Side-Chain Requirements of a Minibinder Against a Bacterial Ferredoxin Subunit

The site considered here, on the non-heme iron oxygenase ferredoxin subunit of an Acidobacteriota bacterium, poses a problem of mixed chemistry. Charged residues lie beside histidines and aliphatic side chains, so a binder must cover nonpolar surface while compensating the polar groups that it strips of water.

The target sequence is: MPFVPALPLSALPEGERVGIRLGGHEIVLFRVDGRIHAFEDRCPHLGARLSEVGHVRAGTVICVLHCAKFDLETGRVLAIPAEEDLVRFATRVVGGTIEVELGD

The starting minibinder, of 92 residues, is: GDEDEDEEVAREYFKYISRLLGMSPSELAAEIRRLRESSSSASPRFVEFMRQIYEPLRRRGELRMSFDEFAARQARPFRIFRRPGILDRLLR

Here is the predicted structure of the unmutated complex.
């Protein structure tokens, strides 16, 4: 599956998040401890954009509107509501550019 | 601890709602103070406030819950907002 250029690494400071549109997907990127984590930019239960409401703490993503928690590494739902995992995308950094594997 | 997580979550919620509703932080804090004095989540003021948050999110087309379910899930941020000094700290 091809990796698609998404964003310069310098445009996403450590500890920050950003929502982007890429290849017909809406994607949130988190930079945490030097690593890039990518998910569909949608809390699956509520529909809210995780780029706006996705708080990261202690290896979890928390949707602040209804307190759903997800594992930052896998996107797996960890707490109630236990409805759906986040849709996760693989990432890499090549030549100072964050790339995302879209899987389509 | 857990209290630090709650305050972090409340801060993010507060900032998001401020942007969503176009209210300054001071205006939002004043409104939350008025809302937390209500003993009932069925008060007309609380319902109206929750509707203002719900409607934009519903327009995105992916809400899986009714208004009543949505409003009930806002109990956690509002419980945190009842903690002594929380709104003053959020405004700093």
């Amino acid at each position: 599956m091809p990796f698609v250029p998404a964003l310069p690494l310098s445009a996403l400071p450590e500890g920050e998040r950003v929502g982007i549109r890429l290849g017909g997907h809406e994607i949130v990127l988190f930079r945490v401890d030097g690593r890039i984590h990518a998910f569909e930019d949608r809390c699956p239960h509520l529909g809210a954009r995780l780029s706006e409401v996705g708080h990261v703490r202690a290896g979890t993503v928390i949707c602040v509107l209804h307190c759903a928690k997800f594992d930052l590494e896998t996107g797996r739902v960890l707490a109630i509501p236990a409805e759906e995992d986040l849709v996760r995308f693989a990432t890499r950094v090549v030549g100072g550019t964050i790339e995302v594997e879209l899987g389509d | 601890g857990d209290e630090d997580e709650d305050e972090e979550v409340a801060r993010e919620y507060f900032k998001y709602i401020s942007r969503l509703l176009g209210m300054s932080p001071s205006e939002l804090a004043a409104e939350i103070r008025r809302l937390r004095e209500s003993s009932s989540s069925a008060s007309p003021r609380f319902v109206e406030f929750m509707r203002q948050i719900y409607e934009p999110l519903r327009r995105r087309g992916e809400l899986r819950m009714s208004f009543d379910e949505f409003a009930a899930r806002q109990a956690r941020p509002f419980r945190i907002f009842r903690r002594p000094g929380i709104l003053d700290r959020l405004l700093r």

All structures and binding effects described here are computed by a predictive model, and none is measured at the bench. Mutations always refer to the binder.

(1) Pro77Ile replaces a helix 4 proline that has no stable contact with the target. Predicted binding is stronger, and this becomes the working design. Ile77 rests against target Cys67, although binder Arg60 loses its salt bridge to target Glu52. The gain may reflect the added nonpolar contact, a more regular helix without proline, or both.

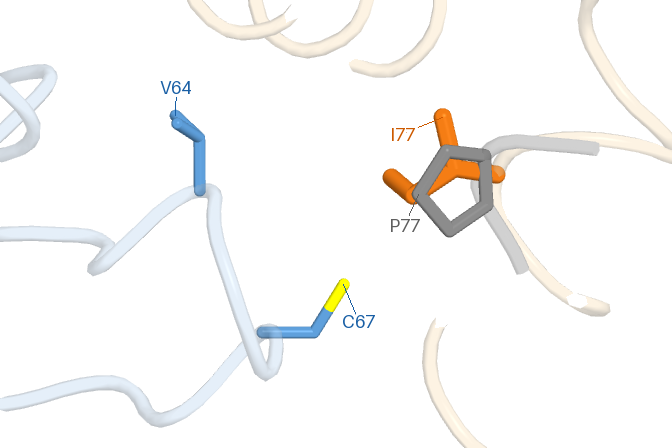
Pro77Ile beside target Val64 and Cys67, with the old side chain in gray, the new one in orange and target residues in blue. The close-ups each come from a single predicted structure, whose polar contacts are dashed; the text goes by what most predictions agree on, which may be fewer bonds.

(2) Tyr16Val + Glu62Leu alters a helix 1 tyrosine lying against target Glu52, Val53 and Leu65, and a loop glutamate paired with target Arg42. The design greatly underperforms in silico. Val16 reaches only target Val53, while Leu62 touches target Arg49 and forms a backbone hydrogen bond with target Ala48. Reduced aromatic coverage is a plausible cause, but the two mutations cannot be separated.

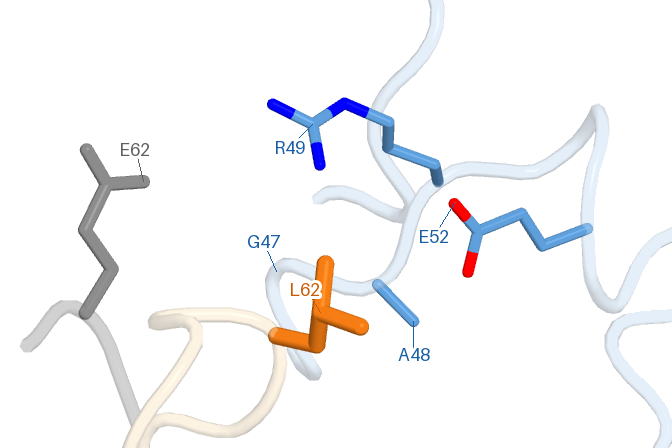
Glu62Leu near target Gly47, Ala48, Arg49 and Glu52, with the old binder superposed on the new pose.

(3) Tyr16Ser + Glu62Tyr exchanges the same ring for a small polar group, and the partner of target Arg42 for an aromatic one. Predicted binding is much weaker. The binder cannot be placed reliably, so no new contacts can be read, though removal of Tyr16 is again a suspect.

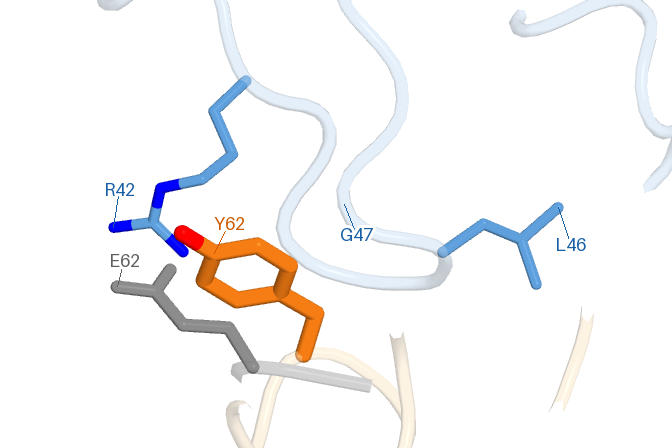
Glu62Tyr with target Arg42, Leu46 and Gly47.

(4) Glu12Thr shortens a helix 1 residue that forms a salt bridge with target Arg17 and touches target His55 and Val64. The predicted effect is strongly negative, and the pose becomes uncertain. Threonine probably lacks the charge and reach needed here, and its branched side chain suits a helix less well.

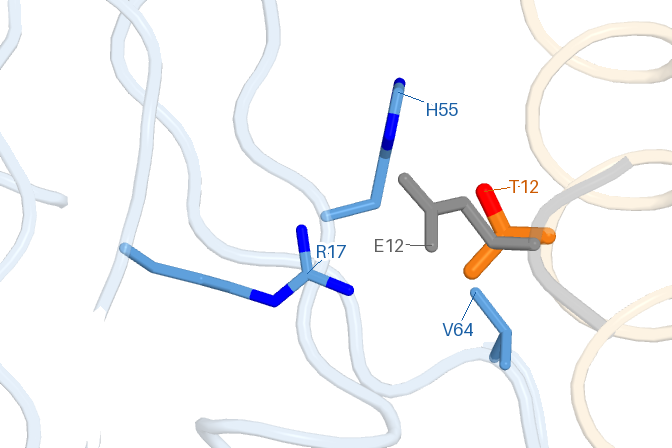
Glu12Thr with target Arg17, His55 and Val64.

(5) Glu5Tyr replaces a helix 1 glutamate that bridges target Arg57 and Lys69 and lies against target Ile62. It is predicted to diminish binding sharply. Tyrosine touches all three residues but forms no salt bridge, and binder Gly1 loses its backbone hydrogen bond to target Arg57. Contact alone seems a poor substitute for charge.

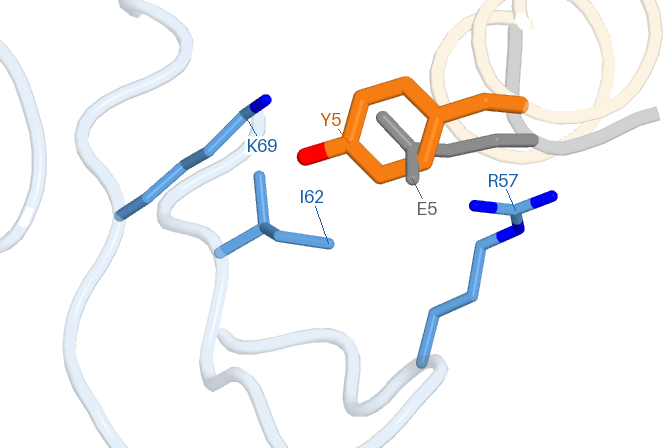
Glu5Tyr with target Arg57, Ile62 and Lys69.

(6) Asp4Glu + Met50Val changes a helix 1 aspartate that only grazes target Arg57 and a helix 3 methionine without a regular target partner. The pair is predicted to boost binding, and both mutations enter the working design. Glu4 lies along target Arg57 in a salt bridge, Val50 gains no contact, and the hydrogen bond from binder Gly1 is lost. The extra methylene of glutamate plausibly supplies the necessary reach, although neither mutation is tested alone.

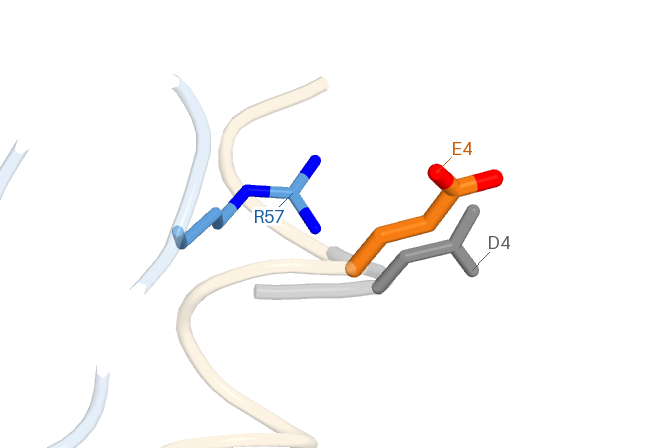
Asp4Glu with target Arg57.

(7) Asp68Glu lengthens a helix 4 acid that makes no lasting target contact. Predicted binding is essentially unchanged, and the mutation is not kept. Glutamate also stays off the target, so its added length presumably has nothing to engage.

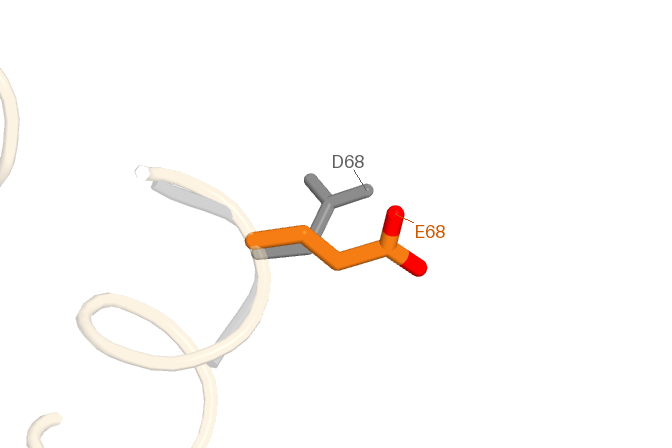
Asp68Glu, with no target residue near enough to draw.

(8) Met65Val places a branched residue in the loop where methionine leans on target Leu46. It is predicted to be harmful. Valine touches target His45 and Leu46, but binder Arg64 shifts its backbone hydrogen bond from the former to the latter, and binder Leu57 leaves target Ala48. The loop appears to settle less favorably, despite gaining some contacts.

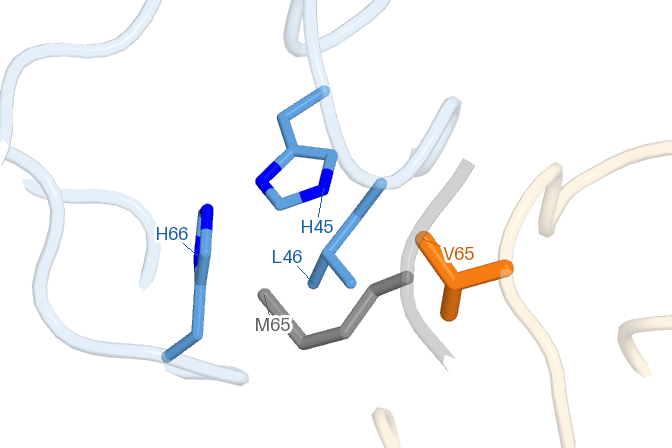
Met65Val with target His45, Leu46 and His66.

(9) Glu5Gln + Arg60Asn neutralizes the partner of target Arg57 and Lys69, along with a helix 3 arginine that hydrogen-bonds to the backbone of target Gly47 near the like-charged target Arg49. Predicted binding is far weaker. Gln5 keeps its packing and hydrogen-bonds to target Lys69, while Asn60 disengages. The lost salt bridges recall design 5, though the arginine's hydrogen bond may also matter.

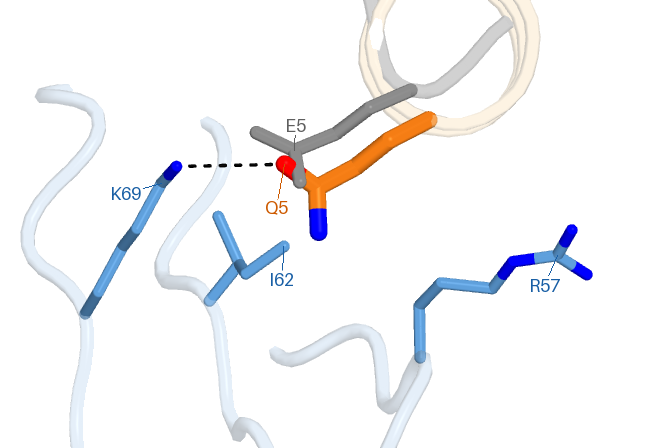
Glu5Gln with target Arg57, Ile62 and Lys69.

(10) Glu8Trp + Glu12Tyr makes two helix 1 acids aromatic. Glu8 hydrogen-bonds to target His55 and pairs with target Arg57, while Glu12 pairs with target Arg17. The design underperforms by a wide margin in silico. Both rings meet target His55, and tryptophan also covers target Val56, Arg57 and Ile62. This packing apparently cannot repay the lost salt bridges and the reduced contact made by binder Val9 and Tyr13.

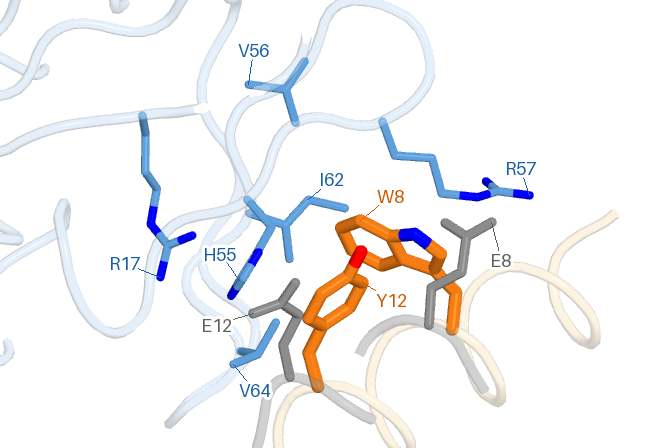
Glu8Trp + Glu12Tyr with target Arg17, His55, Val56, Arg57, Ile62 and Val64.

(11) Val9Trp + Leu63Trp enlarges a helix 1 valine seated on target Ile62 and Val64 and a loop leucine on target Leu46. The predicted effect is markedly negative. Trp9 hydrogen-bonds to the backbone of target Val64 and reaches target Cys67, while Trp63 keeps the leucine's partner. Binder Glu4 loses its salt bridge, and binder Glu5 and Tyr13 lose some packing, suggesting that the added bulk displaces helix 1.

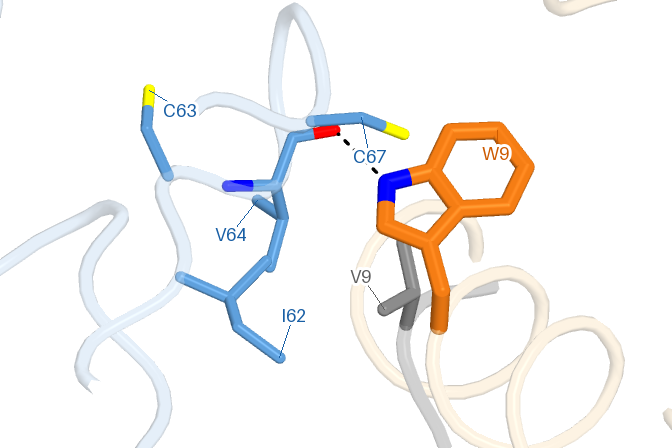
Val9Trp with target Ile62, Cys63, Val64 and Cys67.

(12) Gln74Ser shortens a helix 4 residue that hydrogen-bonds to the backbone of target Leu65. Predicted binding is weaker. Serine is probably too short to make this bond, and packing also lapses between binder Ile77 and target Leu65, and between binder Leu57 and target Ala48.

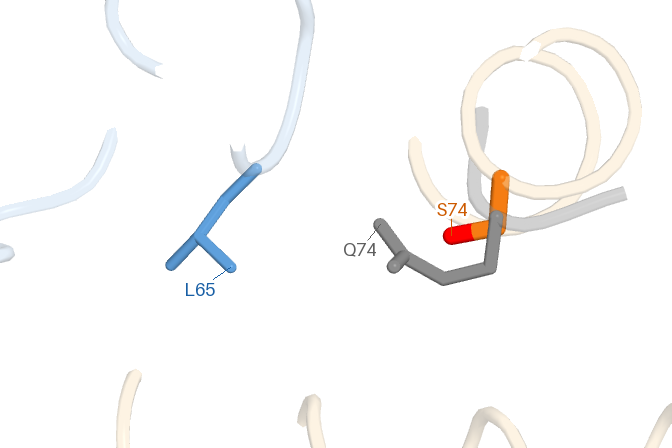
Gln74Ser with target Leu65.

(13) Ala72Arg adds a charge at a helix 4 position with no persistent target contact. It is predicted to be harmless but brings no gain, so alanine stays. Arginine finds no partner on the target and probably faces solvent.

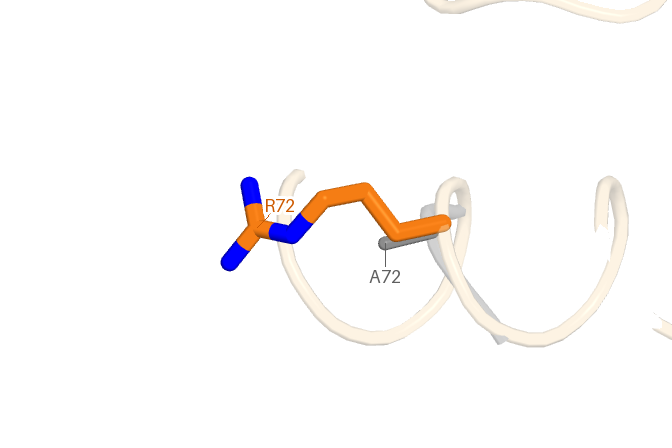
Ala72Arg, with no target residue within drawing range.

(14) Ser41Gly + Phe49Leu changes a loop residue and a helix 3 residue, neither engaged with the target. The design performs about equally in silico and is set aside. The replacements also remain outside the interface, which may explain the tolerance.

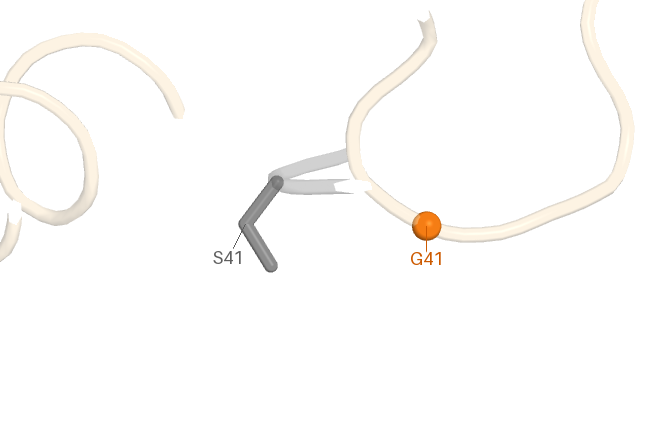
Ser41Gly, with the old binder superposed on the new pose and no target residue close enough to show.

(15) Leu57Val + Gln74Met alters the helix 3 contact with target Ala48 and the amide bonded to the backbone of target Leu65. The pair is predicted to diminish binding greatly, and no dependable pose emerges. Methionine cannot donate glutamine's hydrogen bond, a loss consistent with design 12, but the shorter valine may contribute too.

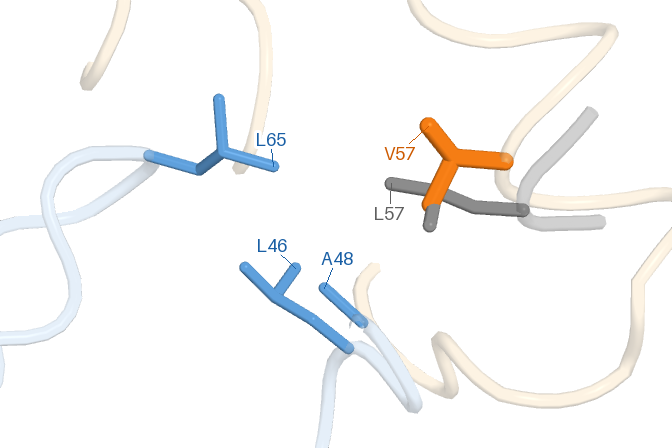
Leu57Val near target Leu46, Ala48 and Leu65, with the variant superposed on the earlier design's pose.

(16) Phe78Ile replaces a helix 4 ring that has no sustained target contact. The design underperforms in silico. Isoleucine makes no such contact either, and binder Tyr13 separates from target Val64. Direct contacts do not explain the result; the ring may support the binder's own fold.

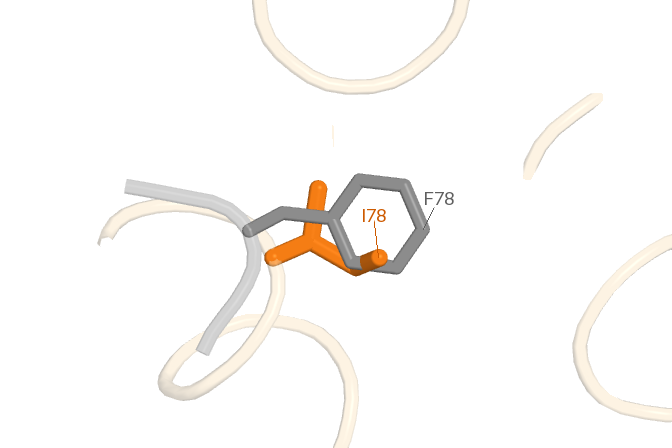
Phe78Ile, with no target residue near enough to appear.

(17) Glu5Ile + Glu8Arg replaces two acids paired with target Arg57, which also bond to target Lys69 and His55, respectively. The combination is predicted to be very harmful, and the binder's placement is unresolved. Removing one negative charge and reversing another probably turns attraction to this basic patch into repulsion.

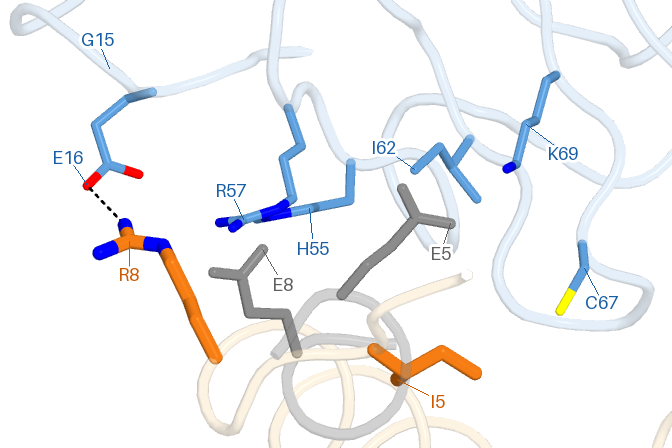
Glu5Ile + Glu8Arg with target residues including His55, Arg57, Ile62 and Lys69.

(18) Glu5Leu + Arg73Glu changes the acid bridging target Arg57 and Lys69, and a helix 4 arginine that lies on target His66 and hydrogen-bonds to its backbone. Predicted binding is much weaker. Leu5 still touches target Arg57, and Glu73 target His66, but neither keeps the polar bonds, and the backbone pairing of binder Arg64 shifts. Either mutation could contribute.

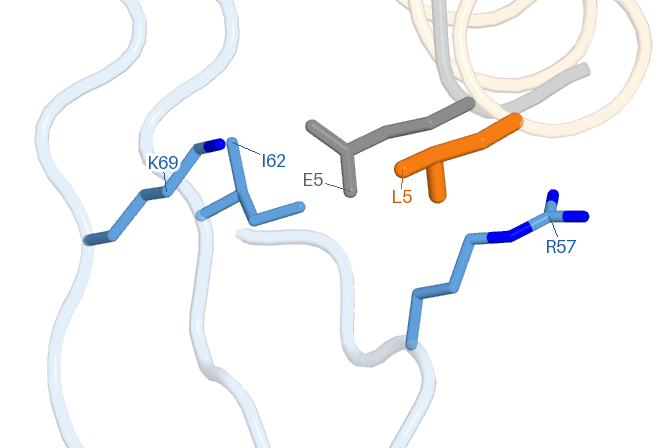
Glu5Leu with target Arg57, Ile62 and Lys69.

(19) Glu62Arg reverses the loop charge paired with target Arg42. The predicted effect is roughly neutral, and the working design is retained. Arg62 rests against that arginine despite their like charges, while binder Gly1 and Met65 gain contacts with target Arg57 and His66, respectively. This salt bridge seems dispensable, which points toward Tyr16 as the costlier loss in designs 2 and 3, without proving it.

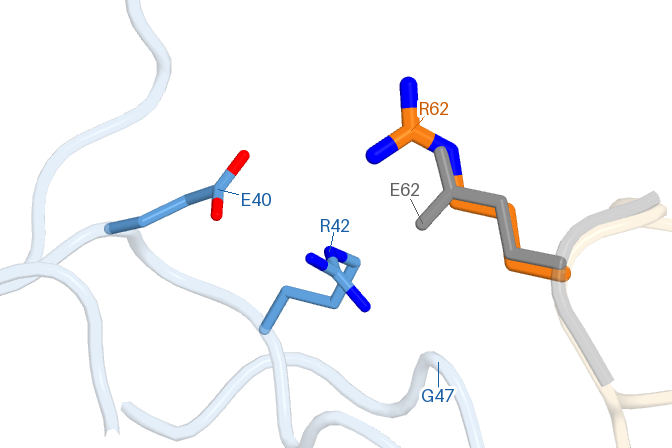
Glu62Arg with target Glu40, Arg42 and Gly47.

The best overall is design 6, which carries Asp4Glu + Met50Val + Pro77Ile. It far outperforms the starting design in silico, and its interface is modelled with confidence.

Its sequence is: GDEEEDEEVAREYFKYISRLLGMSPSELAAEIRRLRESSSSASPRFVEFVRQIYEPLRRRGELRMSFDEFAARQARIFRIFRRPGILDRLLR

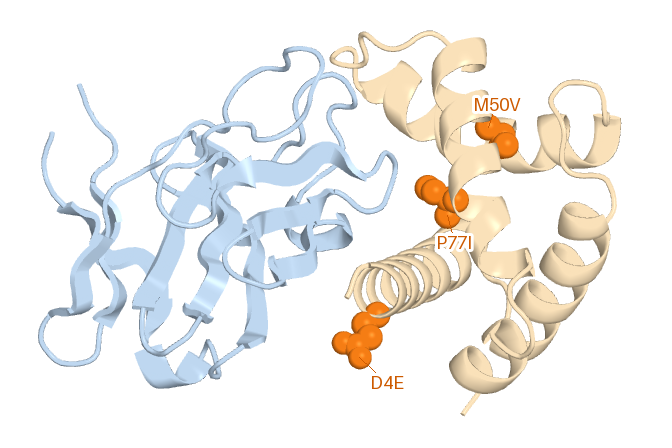
The final complex, with the target in pale blue, the binder in pale orange and side chains that differ from the start as orange spheres.

The predictions favor an acidic face on binder helix 1, with glutamates at positions 4, 5 and 8 around target Arg57, Glu5 also reaching target Lys69, and Glu12 meeting target Arg17. Single mutations support positions 5 and 12 most directly. Alongside these acids, a compact Val9 and the aromatic Tyr13 and Tyr16 cover the nonpolar strip formed by target Val53, Ile62, Val64 and Leu65.

Elsewhere, the favored binder sets hydrophobic Leu63, Met65 and Phe70 around target Leu46, Leu57 on target Ala48, and Ile77 on target Leu65. Long hydrogen-bond donors at binder positions 60, 73 and 74 reach the target backbone, with the clearest evidence for Gln74, and binder Arg64 engages target His45 and Glu84. The predictions argue against neutralizing the helix 1 acids, shortening Met65 or Gln74, and exchanging Phe78 for isoleucine. Less certainly, since the evidence comes from paired mutations, they also disfavor a bulky residue at binder position 9 and a small one at position 16.